# A nanobody against archaeal SRP19

The target was the signal recognition particle 19 kDa protein (SRP19) from Archaea, and the binder was a 125-residue nanobody. All structures and binding outcomes here came from a model's predictions, and none was measured experimentally.

Target sequence: MSDKRVVIWPTYLDKRASRKEGRRVPRRLSVKSPKLDEIRKALEKLGFEPEIESDKAYPRRWWEGGGRITVQNVNSKGELLRAVAMKIKEMRSQ

Starting nanobody: QVQLVESGGGVVQPGRSLRLSCAASGSISNIEVMGWYRQAPGKQRELVASILVDFGVTNYADSVKGRFTISRDNSKNTMYLQMNSLKPEDTAVYYCYAREGTSASSGSGEPAIYWGQGTQVTVSS

Folding the sequences together gives this model.
């Protein structure tokens, strides 16, 4: 069966990023300057087992580095990204 | 304050199918994640499948991907696990599981976690 590996870059969730710069979540649902560790914690709180790849860089923003996260066996990347963004907002309001 | 009741377990031959059900009742509006864990004799409890209630995102253990399907019927507050192509290594007690969202824990506490009592699935020739 195909491996549904989902790659999550922080820029996907970043309110400061345009879609051209890599944002994949509507700006109203996005968060400002999401941290890799926040994404990891959000995924863990949602019941996933994320893997951190800290030596990777987003192609269009490679000079910023910052790593990425992968999650296996997920049926919808778009819904997952929205869930993670909203969970980070919830975590920050604690 | 949340009750989870599993059903559908049994004894089956390898290659056959079973469908587990988990009926949820009580204060279920704050449940964020539901899923199934299993525990085989002498082993630790392991995740089988989960679903994000509001988003429909599913997650499966590698050992069951392609064979098991998790789903929910919102009208009945019931979650299902369709288990196809069962193997002897799937033999375990299967537990329904639910976790509340962070907001339900009074803002800063750990989210409440609920477990069912378990249903036995035995796959043997």
């Amino acid at each position: 069966m195909s491996d549904k590996r989902v790659v999550i870059w922080p820029t996907y969730l970043d309110k400061r990023a345009s879609r051209k710069e890599g944002r994949r979540v509507p700006r109203r649902l996005s968060v400002k300057s999401p941290k890799l560790d926040e994404i990891r914690k959000a995924l863990e709180k949602l019941g996933f087992e994320p893997e951190i790849e800290s030596d990777k860089a987003y192609p269009r923003r490679w000079w910023e580095g910052g790593g990425r996260i992968t999650v296996q066996n997920v049926n919808s990347k778009g819904e997952l990204l929205r869930a993670v963004a909203m969970k980070i907002k919830e975590m920050r309001s604690q | 304050q949340v009750q989870l009741v599993e059903s559908g377990g049994g004894v089956v031959q390898p290659g056959r199918s079973l469908r587990l059900s988990c009926a949820a009742s009580g204060s279920i509006s704050n449940i964020e994640v539901m899923g199934w864990y299993r525990q085989a004799p002498g082993k630790q409890r392991e995740l089988v499948a989960s679903i994000l209630v509001d988003f429909g995102v599913t997650n499966y253990a590698d050992s069951v991907k392609g064979r098991f399907t998790i789903s929910r019927d919102n009208s009945k507050n019931t979650m299902y696990l369709q288990m196809n192509s069962l193997k002897p290594e799937d033999t375990a007690v299967y537990y329904c599981y639910a976790r509340e969202g962070t907001s339900a824990s009074s803002g800063s506490g750990e989210p409440a976690i609920y477990w069912g009592q378990g249903t036995q699935v035995t796959v043997s020739s």

Residues are numbered sequentially along each chain, without an antibody numbering scheme.

The starting design sat across helices and neighbouring loops of the target. In CDR2, L52 rested on target L46 and F48, F55 on target R82, A83 and M86, and V57 on target F48, E79 and L80. The nanobody's G56 and T58 hydrogen-bonded to target N75, while its N59 lay against target F48.

In CDR1, E32 and V33 met target L46, and E32 formed a salt bridge with target K87 close to the like-charged E90. R99 of CDR3 hydrogen-bonded to the backbone of target K45, and framework residues Y60, D62 and K65 reached target N73.

A script chose the substitutions. Each candidate was built on the current lead, the best design up to that point, and compared with it.

## CDR3 and the contacts around target N75

G101R+S105G was predicted to boost binding and became the current lead. Neither CDR3 position held a steady contact with the target before or after, so the contacts did not explain the gain. The loop's conformational preferences may have changed, but neither substitution could be credited alone.

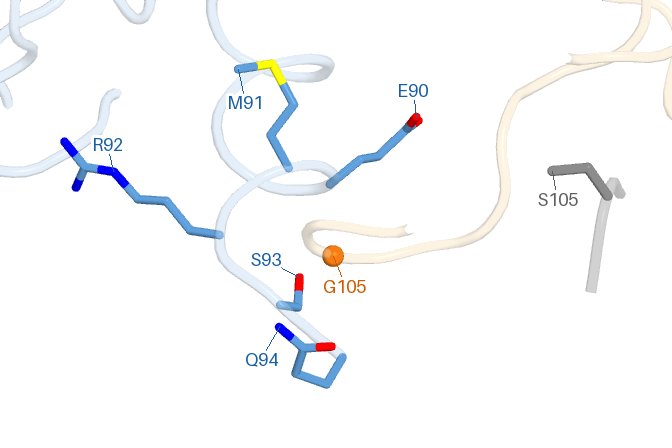
S105G near target E90 to Q94, with the old binder laid onto the new pose; in the close-ups, old side chains are gray, new ones orange and target residues blue. In every panel, a dashed line is a polar contact in that particular model; some don't hold up in repeat predictions, and the text doesn't count them.

E32Y+T58H underperformed badly in silico, and the model found no reliable placement for it. E32 had supplied the salt bridge to target K87, which a neutral tyrosine cannot form. T58 had both packed against and hydrogen-bonded to target N75, where a histidine ring might fit less well. Either change could have been responsible.

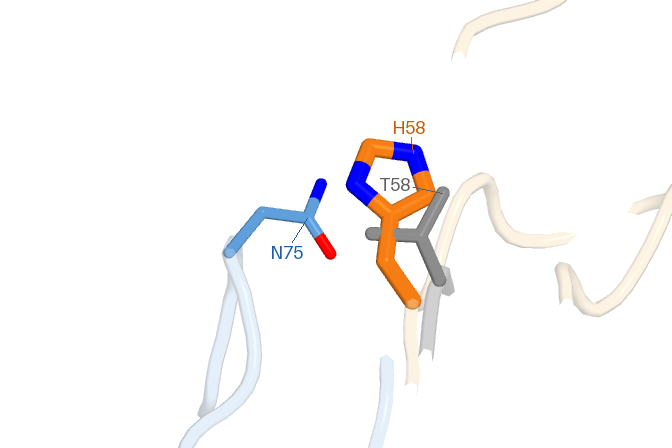
T58H beside target N75.

V57I+G105Y was expected to be a far weaker binder, and its position on the target was uncertain. V57 had nestled among target F48, L80 and E79, where even one extra carbon might cause crowding. G105 had made no steady contact, although replacing glycine with bulky tyrosine could have altered CDR3.

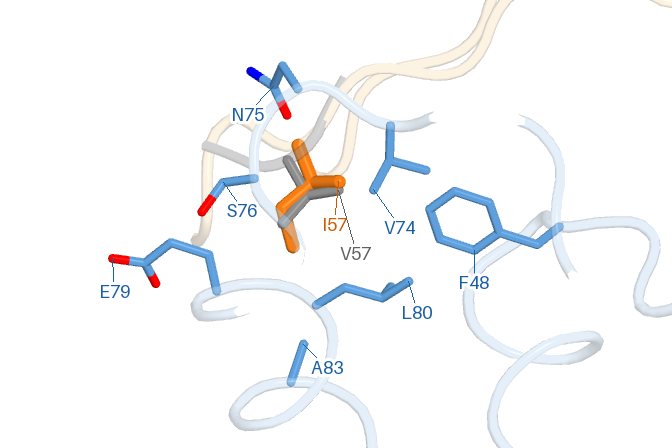
V57I among target residues including F48, V74, E79 and L80.

For T58R+S106R, the predicted effect was negative. The compact threonine that had lain against target N75 gave way to a long, charged arginine, and a second arginine replaced a CDR3 serine with no steady target contact. The model could not settle on a pose, leaving the new contacts unknown.

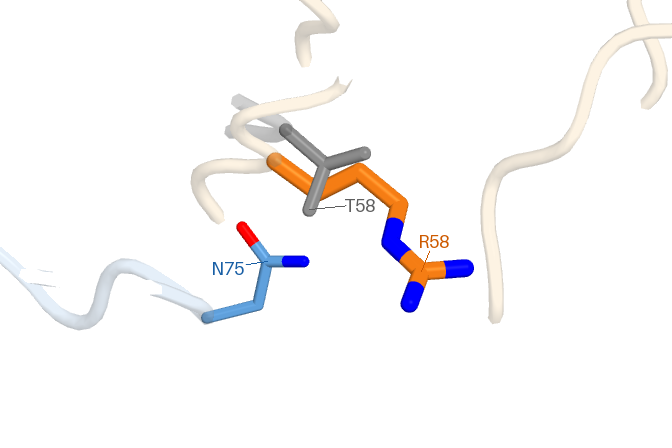
T58R next to target N75.

## The target's K45 to F48 stretch

V33I outperformed the current lead in silico and was carried forward. In that lead, V33 had only grazed target L46, whereas isoleucine packed against it. The extra carbon probably filled space beside the leucine, a natural partner for an aliphatic side chain. The nanobody's E32 lost its own packing on target L46, but the net result was still favorable.

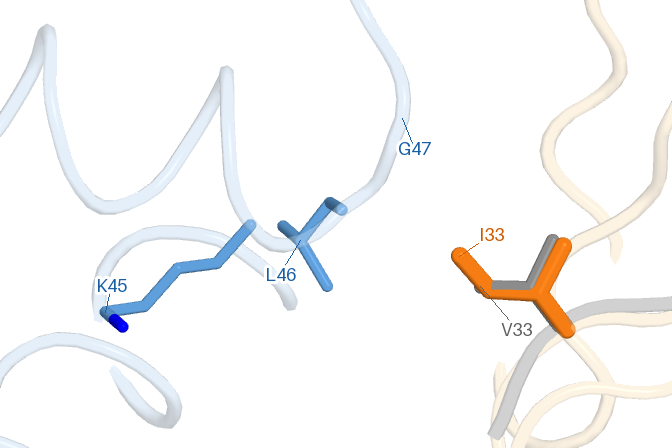
V33I facing target K45, L46 and G47.

T58A+N59G was a poorer predicted binder. A58 still hydrogen-bonded to target N75 through its backbone but lacked threonine's packing. N59 had bonded to the backbone of target G47 and rested on target F48, while glycine merely brushed F48, N73 and V74. Hydrogen bonds from framework Y60 and K65 to target N73 also disappeared. Backbone bonding apparently could not make up for the trimmed side chains.

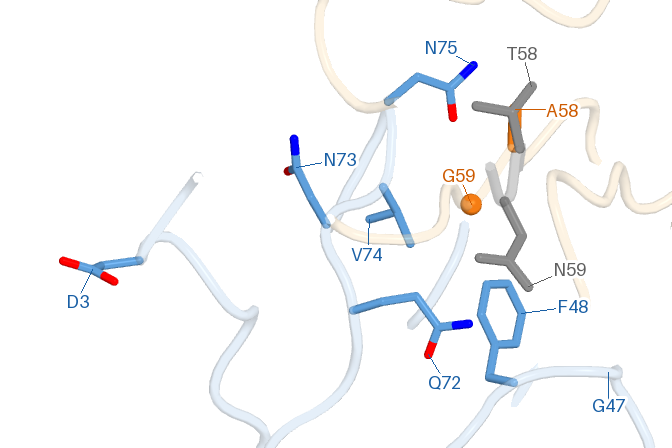
T58A+N59G by target G47, F48 and Q72 to N75.

I28T+T102E was predicted to strengthen binding and became the current lead. Position 28 in CDR1 had no steady target contact with either residue. In CDR3, T102 had scarcely reached target E90, but E102 formed a salt bridge with target K45. That charge pair was a plausible source of the gain, although it was not tested separately. The new model also placed the nanobody's R99 near target K87, another positive charge.

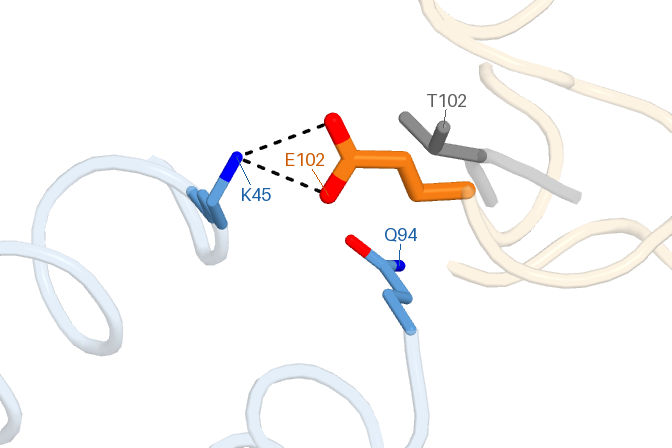
T102E with target K45 and Q94.

## CDR2 against the target's helices

L52M+F55L was predicted to diminish binding sharply, and no dependable pose emerged. L52 had packed on target L46, and F55 had spread over target R82, A83 and M86. Both replacements were hydrophobic, but methionine is more flexible than leucine, and leucine lacks phenylalanine's broad, flat face. Shape therefore seemed to matter at one or both positions.

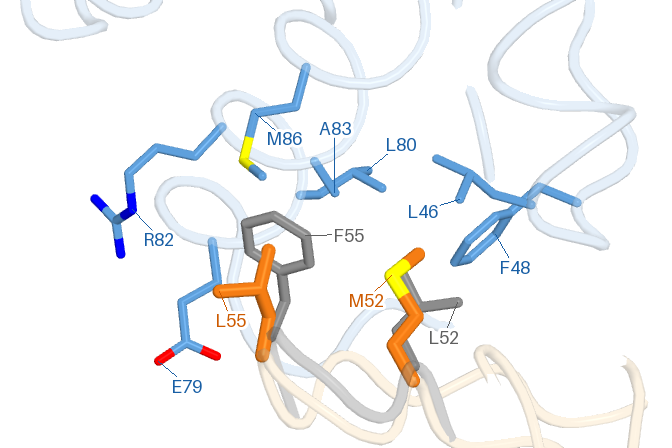
L52M+F55L near target L46, F48, R82, A83 and M86.

V57I+S103A was a much poorer predicted binder. I57 retained valine's contacts with target V74, E79 and L80 and added target F48, while position 103 lost a faint contact with target Q94. The nanobody's R99 was also no longer close to target K87. These changes did not account for so large a decline. Still, both candidates carrying V57I had fared very poorly, suggesting that isoleucine fitted badly despite touching more of the target.

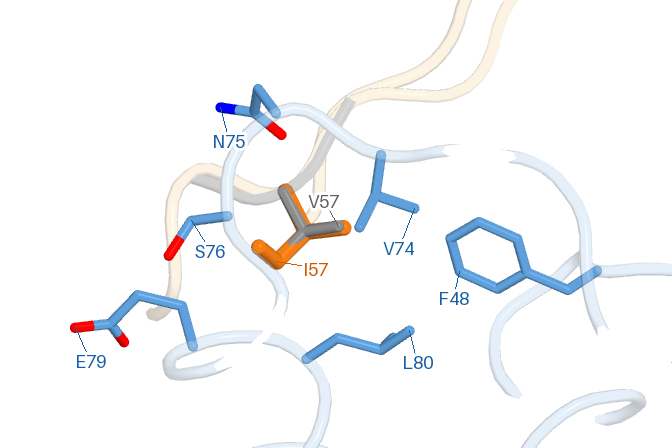
V57I surrounded by target F48, V74, E79 and L80.

The predicted effect of F55I+V57A was strongly negative, with no trustworthy pose. The pair removed the aromatic ring from target R82, A83 and M86 and shrank the side chain that had met target V74, E79 and L80. Too little hydrophobic surface may have remained to seat CDR2.

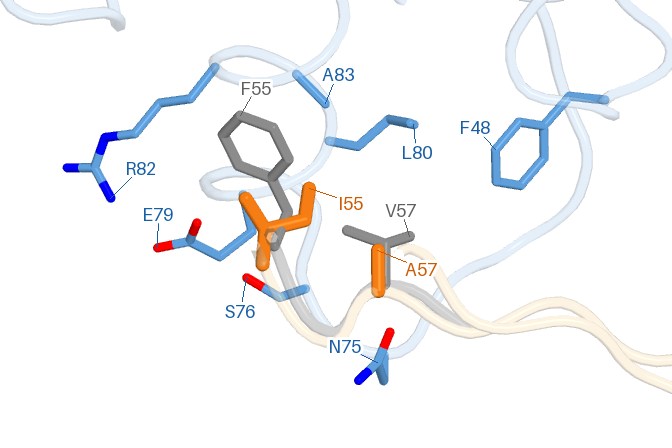
F55I+V57A laid onto the earlier design's pose, near target F48, E79, L80, R82 and A83.

L52N+G56P was expected to be a much weaker binder. Polar N52 made only glancing contact with target L46, where leucine had packed. P56 kept the backbone hydrogen bond to target N75 and added packing on target E79, but its neighbours rearranged. F55 left target R82 and gained L46, I33 reached target G47, and T58 traded a side-chain hydrogen bond to target N75 for one between backbones. E32 was no longer near target E90. Lost hydrophobic packing, proline's rigidity or both probably outweighed the additions.

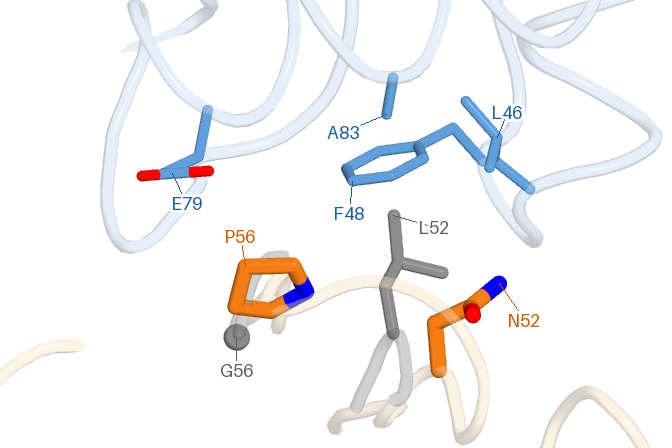
L52N+G56P with target L46, F48, E79 and A83.

## Target K87, CDR3 and the flanks of the helical patch

E32D+N59L underperformed in silico. Aspartate kept the negative charge but, being one carbon shorter, hardly reached target K87, and the salt bridge was lost. L59 packed on target F48 and Q72 but could not reproduce asparagine's side-chain hydrogen bond to the backbone of target G47. Either missing polar interaction might explain the decline.

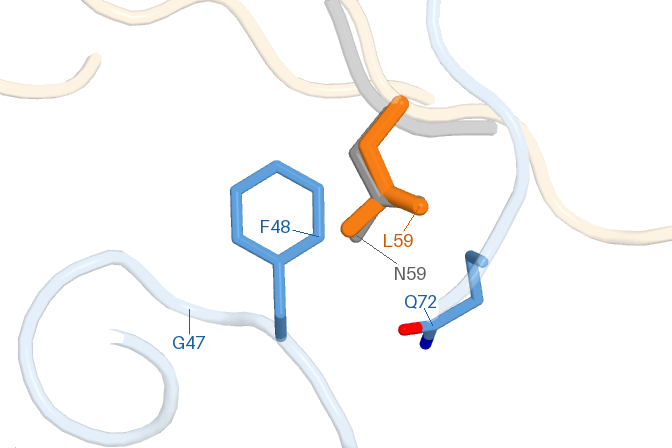
N59L beside target G47, F48 and Q72.

On its own, A112N was predicted to diminish binding. Neither residue at this CDR3 position made steady contact with the target, though the nanobody's V57 lost its packing on target V74. An indirect change in loop shape or seating was possible, but the contacts offered no clear cause.

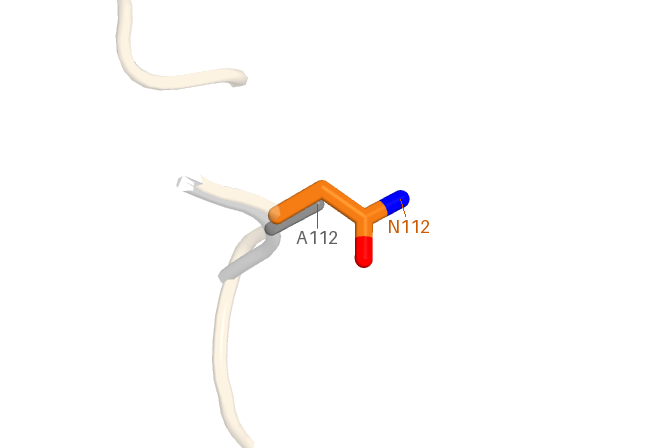
A112N, with no target residue close enough to be drawn.

F55H+T58V was expected to bind more weakly. The smaller, more polar H55 kept target A83 but lost R82 and M86. Valine, similar to threonine in shape, preserved the packing and backbone bond at target N75 but had no hydroxyl for the side-chain hydrogen bond. Both losses plausibly contributed, and the disappearance of the like-charge pairing between the nanobody's R99 and target K87 did not offset them.

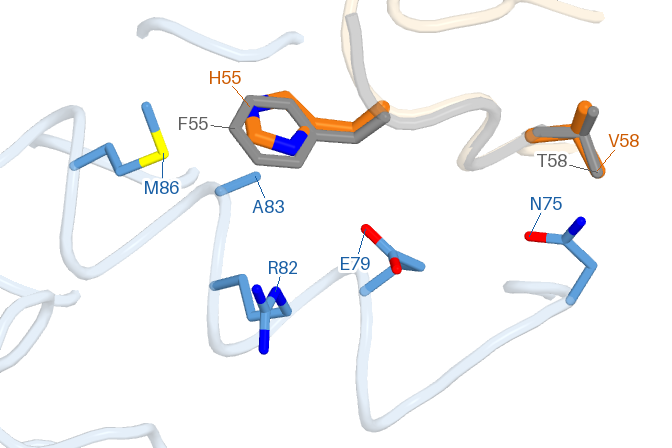
F55H+T58V against target N75, E79, R82, A83 and M86.

E32R+I33T fell far below the current lead in silico and could not be placed with confidence. Arginine might have complemented target E90, but it replaced the salt-bridge partner of target K87 with a like charge. Threonine put a smaller, polar side chain where isoleucine had packed on target L46. Both changes plausibly worked against CDR1.

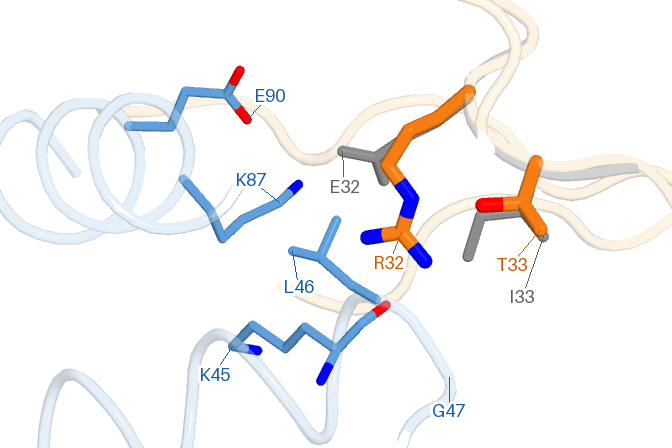
E32R+I33T laid onto the earlier design's pose, near target K45, L46, G47, K87 and E90.

## Hydrogen bonds at target K45 and N75

R99Q+S103T was a better predicted binder and became the current lead. Glutamine preserved arginine's hydrogen bond to the backbone of target K45 without placing a positive charge near target K87. T103 had no steady contact, where serine had brushed target Q94. Relief of repulsion may have helped, but the substitutions were not separated, and earlier candidates had lost that charge pairing without coming out ahead.

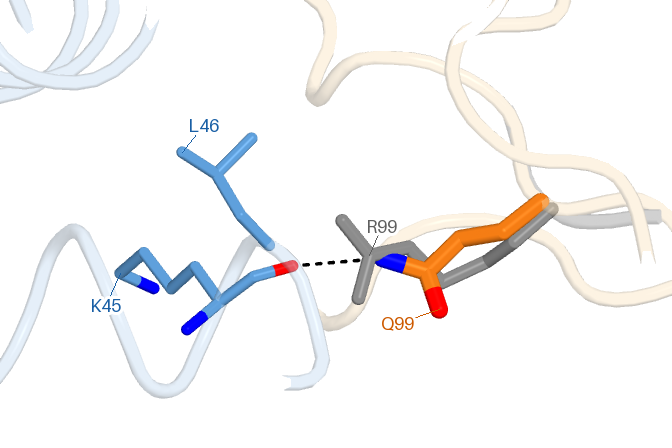
R99Q beside target K45 and L46.

The predicted effect of G56S was negative. Serine kept the backbone hydrogen bond to target N75, so the contacts did not reveal why. Glycine can adopt backbone angles that other residues disfavor, and this CDR2 turn may have relied on that freedom, consistent with the earlier proline candidate.

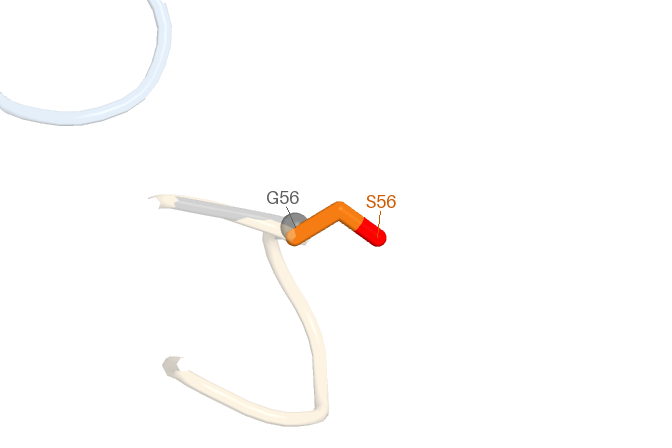
G56S, with no target residue near enough to be shown.

## The complete interface

The best design overall carried I28T+V33I+R99Q+G101R+T102E+S103T+S105G. It was predicted to be a far stronger binder than the starting nanobody, with a confidently modelled interface and an unchanged CDR2 sequence.

Final nanobody: QVQLVESGGGVVQPGRSLRLSCAASGSTSNIEIMGWYRQAPGKQRELVASILVDFGVTNYADSVKGRFTISRDNSKNTMYLQMNSLKPEDTAVYYCYAQERETAGSGSGEPAIYWGQGTQVTVSS

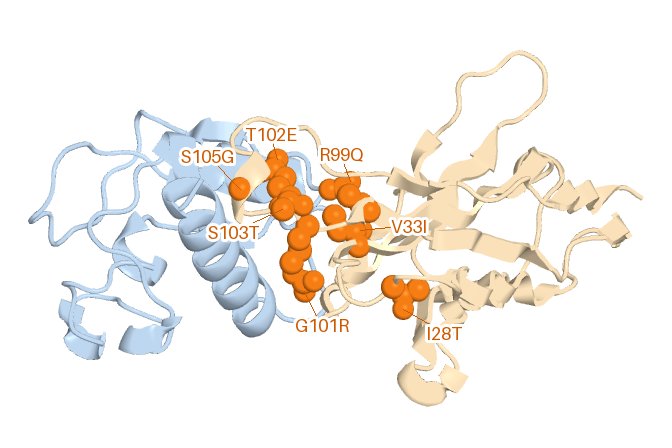
The whole final complex, with the target pale blue, the binder pale orange and side chains that differ from the start as orange spheres.

## What the predictions favored against SRP19

The predictions favored closely fitted hydrophobic side chains: isoleucine at nanobody position 33 and leucine at 52 against target L46, phenylalanine at 55 over target R82, A83 and M86, and valine at 57 by target V74, E79 and L80. Alongside these, they favored glycine at 56 and threonine at 58 for target N75, and asparagine at 59 for target G47 and F48.

The target's lysines were best met by glutamates, at nanobody position 32 for K87 and 102 for K45, with neutral glutamine at 99 bonding to the K45 backbone. Among these preferences, only those at 33 and 56 rested on single substitutions, and the others were inferred from pairs.

The changes to avoid, by these predictions, were shortening, neutralizing or reversing the acidic side chain at 32, introducing polar residues against target L46, and replacing F55, G56, T58 or N59. Position 57 appeared to tolerate neither a larger nor a smaller side chain. Residues away from the target also deserved care, since A112N lowered predicted binding without any steady contact of its own.